# Editing a nanobody against a phage tail assembly protein

The target was a phage tail assembly protein from Burkholderiales, possibly one domain of it: MAIKKGNAPKTIPAKLTIKGQGETNALNLTYRNLKSTEFKDFVESLQGKKDPFYPSVAVHIVAEWDTDYSLSIEGMQELEDERPGTLRAIIEGFHKSRQFALEKN

The starting binder was a 117-residue nanobody, numbered here sequentially along its chain: QVQLAESGGGLVQPGGSLRLSCSASGGISLILIMGWYRQAPGKQRELVASIMMRGGVSTNYADSVKGRFTISRDNVEKRVYLEMNNLKPEDTAVYYCNALSVGGDYWGQGTQVTVSS

Structure prediction before any mutation:
Amino acid sequence: MAIKKGNAPKTIPAKLTIKGQGETNALNLTYRNLKSTEFKDFVESLQGKKDPFYPSVAVHIVAEWDTDYSLSIEGMQELEDERPGTLRAIIEGFHKSRQFALEKN
Amino acid sequence: QVQLAESGGGLVQPGGSLRLSCSASGGISLILIMGWYRQAPGKQRELVASIMMRGGVSTNYADSVKGRFTISRDNVEKRVYLEMNNLKPEDTAVYYCNALSVGGDYWGQGTQVTVSS
């Protein structure tokens, strides 16, 4: 499919593998495929705010998911409290799902 | 923009220890996550350890290094460290520092770690 102006996907489905606590679990979610400038502007807008940084990023980039934690600051905090490292996996998955892969030279 | 410099690699015997260091310079205020990857000849690059650069502690380790390697950070000097203990021949690889920023990935030039009897 040819690259054309404005034809990037608006959302990206992803499946994250969460390893920890002696378990391997799947987290299925849909990311918002933000423009790079939009994501940069959002992250910069968090400077000086009271809200927790990584939960705020996660809420902003996740459109939907298959777990019953709420898509909110509180839900992200609860998820991370119960399964440390999950917010990092979500954020890393966001970047990996959007990486434009080229052959290595 | 962001430049990463690794140090601390070398040749050690099995069971030995090394401490890798990575310093970030340039536009570092938007770095979200830093980490270490490694690549042995003929193999794909793999994550070794990563750490969130803001807020509370959140680290991730490859299963093969859990309990032996520790990632840490110094936010004042914008450095990350990898303490490698009980090194094994299978840890032999080029180790790359990585920074994930809002604008993209940045990579160091790599430092060789060789574990040989």

The site was largely helical. The binder's CDR1 and CDR2 met the target's F53 and Y54 and reached across to its L87, R88, I91 and E92, while CDR3 lay against the target's F39, K40, V43, H95 and Q99. All structures and changes in binding described here were computed, and none was measured. Every edit refers to the binder.

## Candidate 1: L30Y/M52V/M53V

In CDR1, L30 packed on the target's E44. In CDR2, M52 lay against the target's Y54, L87 and R88, and the M53 backbone hydrogen-bonded to that same tyrosine. The candidate was predicted to bind worse than the starting design. It could not be placed reliably, leaving no contacts to explain the loss.

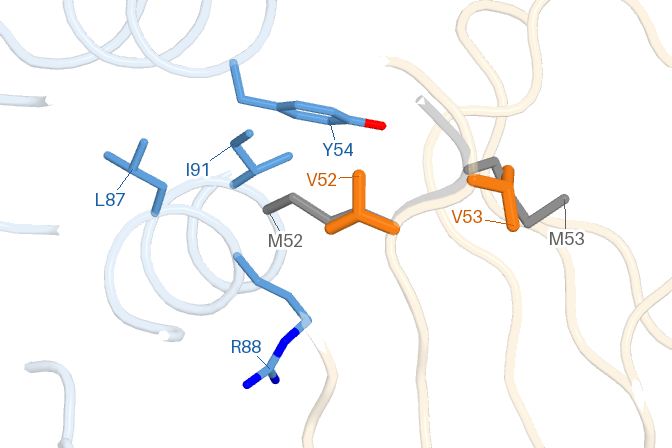
M52V/M53V laid onto the earlier pose near target Y54, L87, R88 and I91, with old side chains gray, new ones orange and target residues blue. Throughout, dashed lines are the polar contacts of just the one model drawn; some don't hold up in repeat predictions, and the text doesn't count them.

## Candidate 2: M52F

This edit exchanged the methionine touching the target's Y54, L87 and R88 for an aromatic ring. The modelled interface improved, and M52F was kept. F52 packed on the target's Y54 and L87, and framework D63 gained hydrogen bonds to the target backbone at Q21 and G22. A rigid ring probably suited this hydrophobic patch better than a flexible chain.

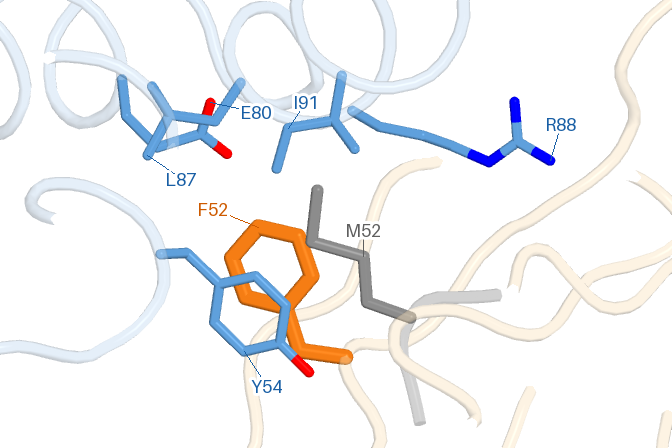
M52F beside target Y54, L87, R88 and I91.

## Candidate 3: L32F

L32, in CDR1, rested on the target's F53 and made a backbone hydrogen bond to its Y54. With phenylalanine there, the design underperformed in silico and was dropped. The ring kept both interactions and added packing on the target's Y54 and I91, so the contacts did not explain the result.

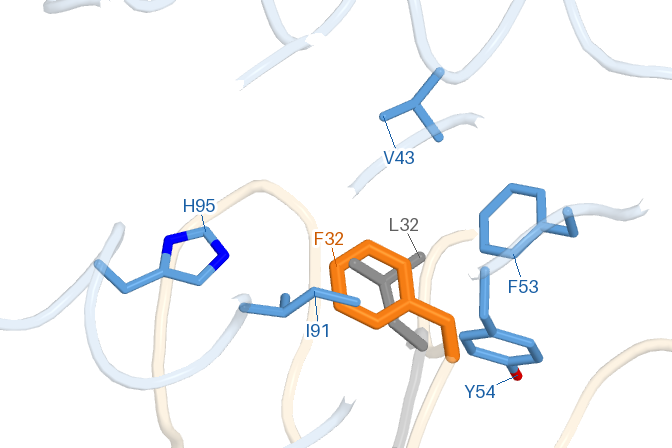
L32F among target V43, F53, Y54 and I91.

## Candidate 4: D105E

D105, in CDR3, sat near the target's E92, another negative charge. Lengthening it was predicted to improve binding, and the edit was carried forward. E105 remained near that acid but formed a salt bridge with the target's K96, probably thanks to its extra methylene. Binder I33 also gained packing on the target's Y54 and I91.

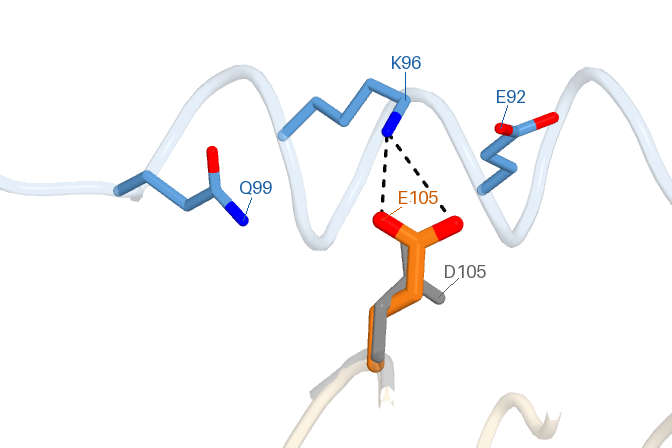
D105E with target E92, K96 and Q99.

## Candidate 5: I33Y

I33, in CDR1, nestled against the target's Y54, R88 and I91. The modelled interface deteriorated sharply, so isoleucine stayed. Of those partners Y33 kept only R88, and binder S101 lost its backbone hydrogen bond to the target's H95. The long ring probably could not fit where a compact, branched side chain had.

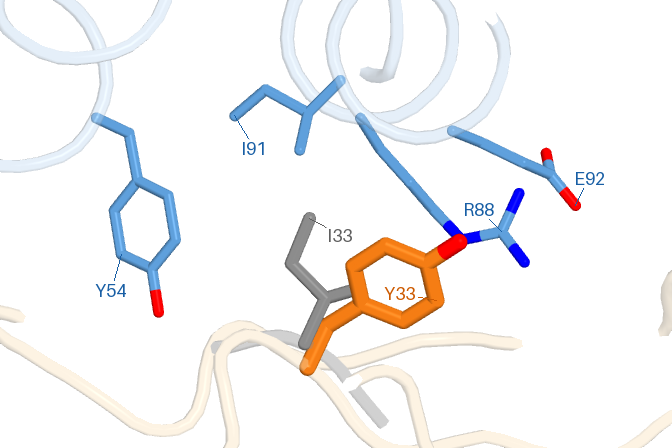
I33Y near target Y54, R88, I91 and E92.

## Candidate 6: R54Y/L100F/S101T

The binder's R54, in CDR2, packed on the target's F53 and Y54, with a backbone hydrogen bond to the latter. In CDR3, L100 touched the target's E92 and S101 bonded through its backbone to the target's H95. The trio was predicted to bind far worse and was discarded.

The new tyrosine preserved the arginine's contacts and F100 reached the target's H95, but T101 only grazed that histidine. Framework Y37 and L47 also lost hold of the target's R88. These losses may have mattered, though no one edit could be blamed.

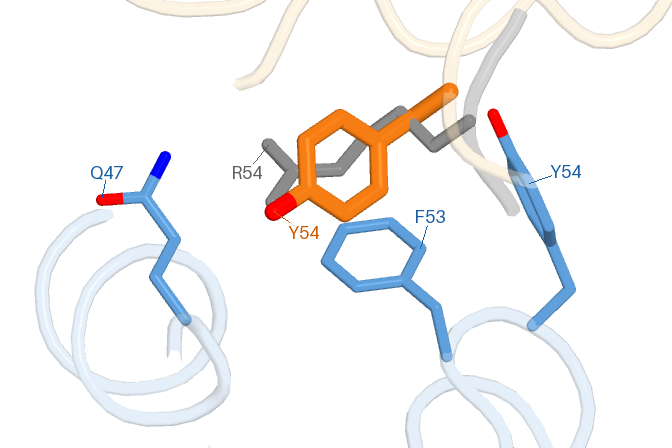
Binder R54Y against target Q47, F53 and Y54.

## Candidate 7: L32D/F52L/R54S

All three original residues contacted the target's F53, its Y54 or both. This candidate fell far below the best design so far in silico, and yielded no trustworthy pose. Placing a charge by the aromatic pair while shrinking two other side chains plausibly undermined the patch.

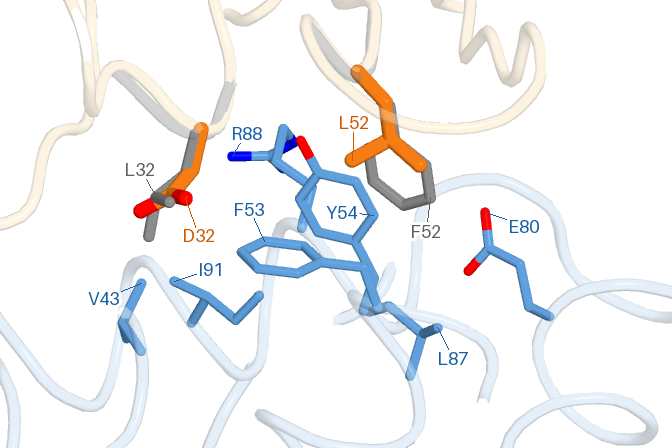
L32D/F52L laid onto the earlier pose around target F53, Y54, L87 and I91.

## Candidate 8: S58N

S58, in CDR2, only brushed the target's E80. The asparagine variant outperformed the best design so far in silico and replaced it. N58 made equally faint contact, leaving the gain without a visible explanation.

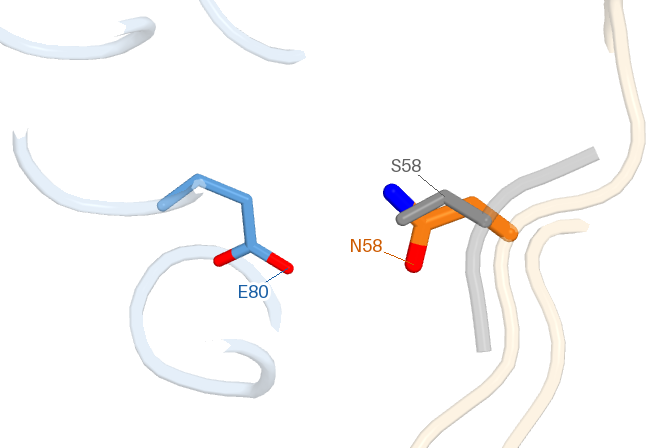
S58N near target E80.

## Candidate 9: G103L

G103, in CDR3, had no lasting contact with the target. Predicted binding worsened, and glycine was retained. L103 merely skimmed the target's H95, so it may have restricted the loop while burying little surface in return.

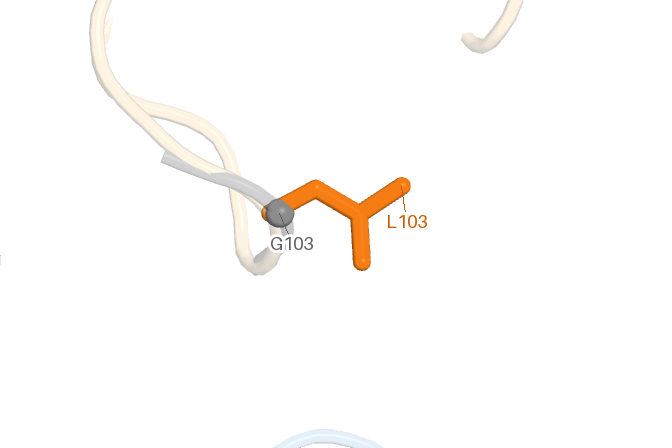
G103L, with no target residue close enough to be drawn.

## Candidate 10: L100Y

L100 now lay against the target's E92 and H95. The modelled interface deteriorated with tyrosine, which was not adopted. Y100 kept both partners, but binder Y37 lost its hydrogen bond to the target's E92, perhaps because the larger ring disturbed that neighbourhood.

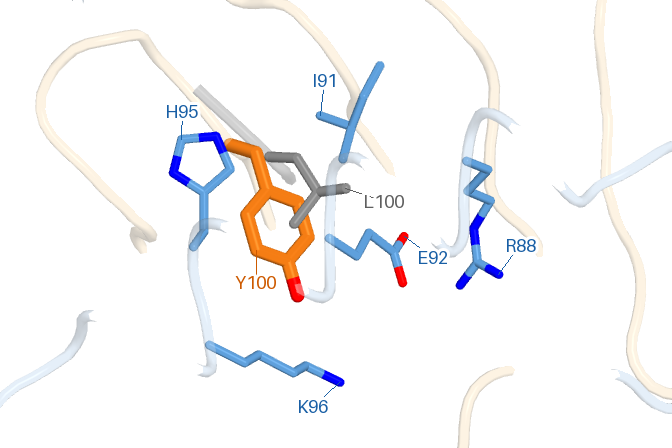
L100Y among target R88, I91, E92, H95 and K96.

## Candidate 11: L100G

Here the same leucine, on the target's E92 and H95, lost its side chain altogether. The result was predicted to bind much worse and was set aside. G100 hardly reached even the histidine, probably leaving a gap. Taken with the aromatic variants, this suggested that leucine was about the size the space allowed.

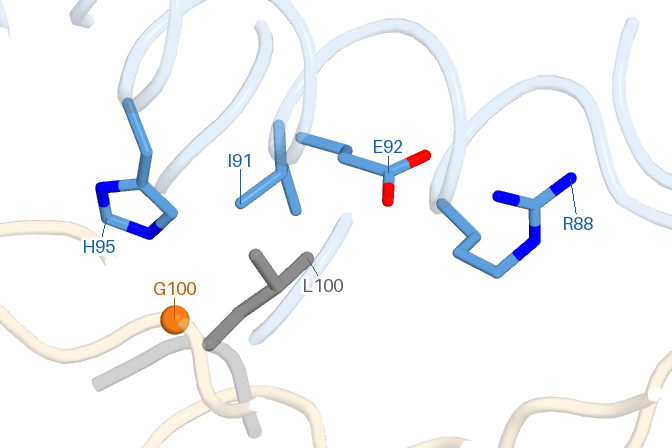
L100G facing target I91, E92 and H95.

## Candidate 12: S50V

S50, in CDR2, sat against the target's R88. Valine underperformed by a wide margin in silico, so serine remained. V50 still touched the arginine, and the contacts gave no clear cause. A branched, nonpolar group may have been a poor neighbour for that charged side chain.

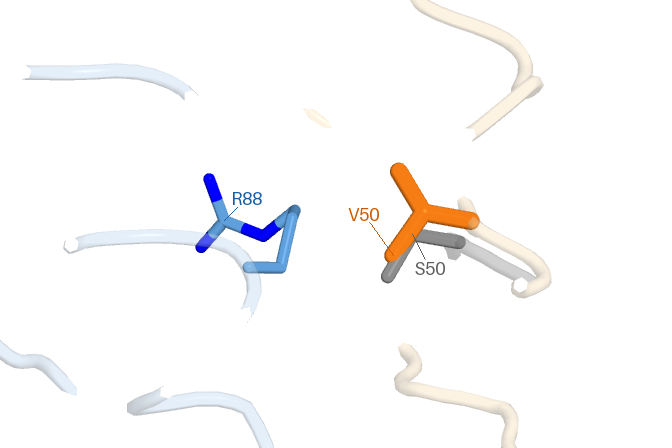
S50V beside target R88.

## Candidate 13: I31L/L32F/G103L

Neither I31 in CDR1 nor G103 touched the target consistently, whereas L32 engaged its F53 and Y54. The combination was predicted to bind far worse and was dropped. No dependable pose emerged. Two of the edits had each been unfavorable alone, and their costs may have compounded.

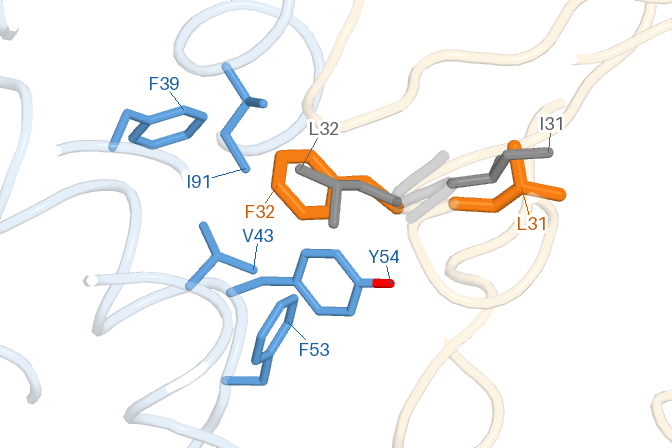
I31L/L32F near target F39, F53, Y54 and I91.

## Candidate 14: G104D

G104, in CDR3, lightly touched the target's H95 and Q99. The modelled interface deteriorated, and the edit was not kept. D104 only grazed the histidine, so it probably added charge and cost flexibility without finding a partner.

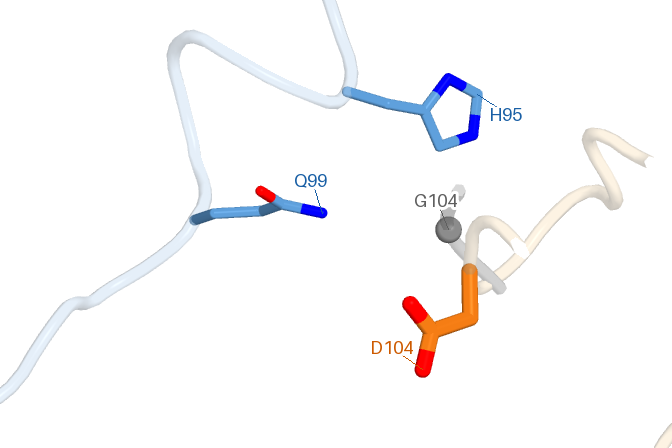
G104D with target H95 and Q99.

## Candidate 15: I28T/L32F/G103L

I28 in CDR1, like G103, made no persistent target contact, while L32 still met the target's F53 and Y54. In silico the candidate underperformed heavily and was discarded. Its placement was too uncertain to interpret. It shared L32F/G103L with candidate 13, casting suspicion on that pair.

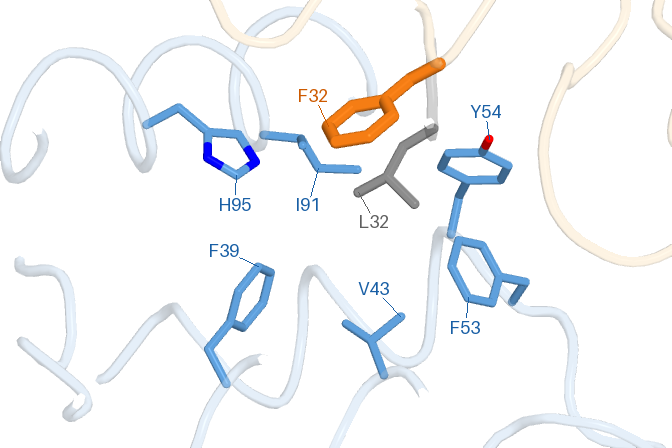
L32F among target F39, F53, Y54 and I91.

## Candidate 16: L30G/L32F/G56P

L30 just brushed the target's V43, L32 engaged its F53 and Y54, and G56 in CDR2 had no regular partner. This candidate was predicted to bind better, and all three edits were carried forward.

F32 kept the backbone hydrogen bond and packed on the target's F39, F53, Y54 and I91, while G30 and P56 made no stable contacts. Since L32F alone had been unfavorable, its surroundings appeared to matter. Glycine may have let CDR1 seat the ring, or proline may have stiffened CDR2, but their contributions were not separated.

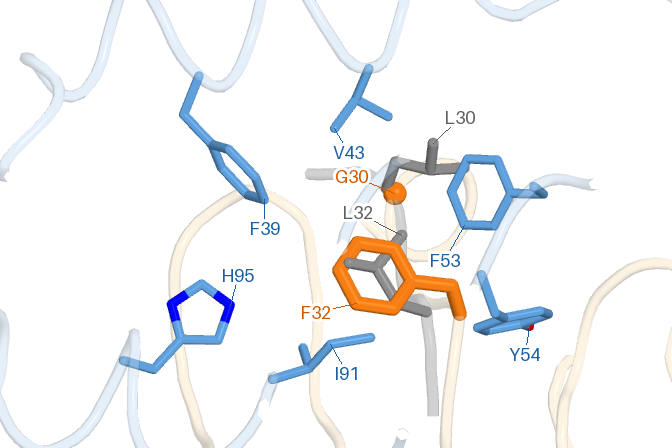
L30G/L32F beside target F39, V43, F53, Y54 and I91.

## Candidate 17: F32L/R54H/N58Q

F32 touched the target's F39, F53, Y54 and I91, binder R54 lay on the target's F53 and Y54, and N58 skimmed its E80. The modelled interface deteriorated, and none of the edits was kept.

H54 preserved the arginine's contacts and Q58 hydrogen-bonded to the target's E80. However, L32 no longer packed on the target's Y54 or I91, and binder D63 lost its contacts with the target's G20 and Q21. The lost packing may have outweighed the new bond.

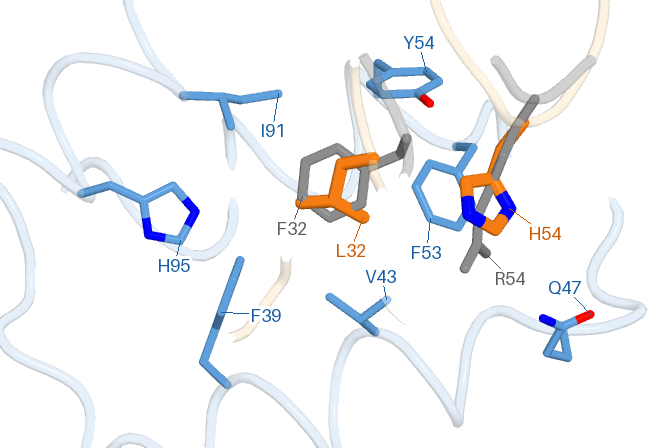
F32L/R54H near target F39, F53, Y54 and I91.

## The best design and what the target favors

Candidate 16 was the best overall, carrying L30G/L32F/M52F/G56P/S58N/D105E. It was predicted to bind far better than the starting design, with a confidently modelled interface.

Its sequence was: QVQLAESGGGLVQPGGSLRLSCSASGGISGIFIMGWYRQAPGKQRELVASIFMRGPVNTNYADSVKGRFTISRDNVEKRVYLEMNNLKPEDTAVYYCNALSVGGEYWGQGTQVTVSS

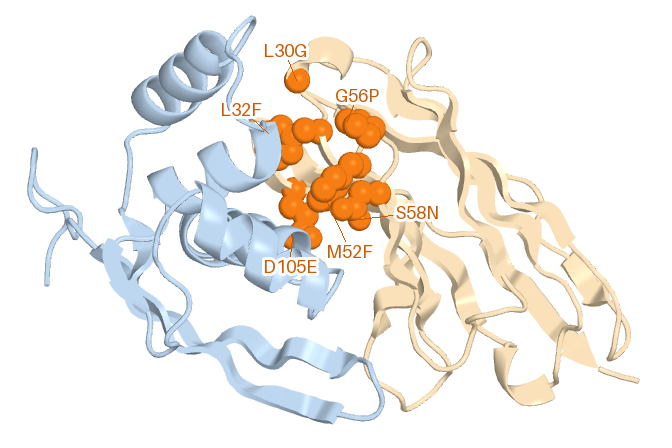
The final complex, with the target pale blue, the binder pale orange and side chains that differ from the start shown as orange spheres.

The predictions favored hydrophobic packing around the target's F53 and Y54, with backbone hydrogen bonds to that tyrosine from binder positions 32, 53 and 54. Phenylalanine suited binder position 52 and compact isoleucine suited 33. Phenylalanine at 32 was part of a gain only alongside G30 and P56.

Along the target's R88 to K96, the predictions favored a small polar serine at binder position 50, a medium-sized leucine at 100 and a glutamate at 105, long enough to reach the lysine. Binder Y37 hydrogen-bonded to the target's R88 and E92, V102 covered its F39, K40 and V43, and D63 held its Q21 and G22 backbone, though none of these three was varied. Asparagine was preferred to serine at binder position 58, for no evident reason.

The computed results argued against tyrosine at binder position 33, valine at 50, an aromatic ring or glycine at 100, and replacing the CDR3 glycines with leucine at 103 or aspartate at 104. Added contacts alone did not reliably mean better predicted binding.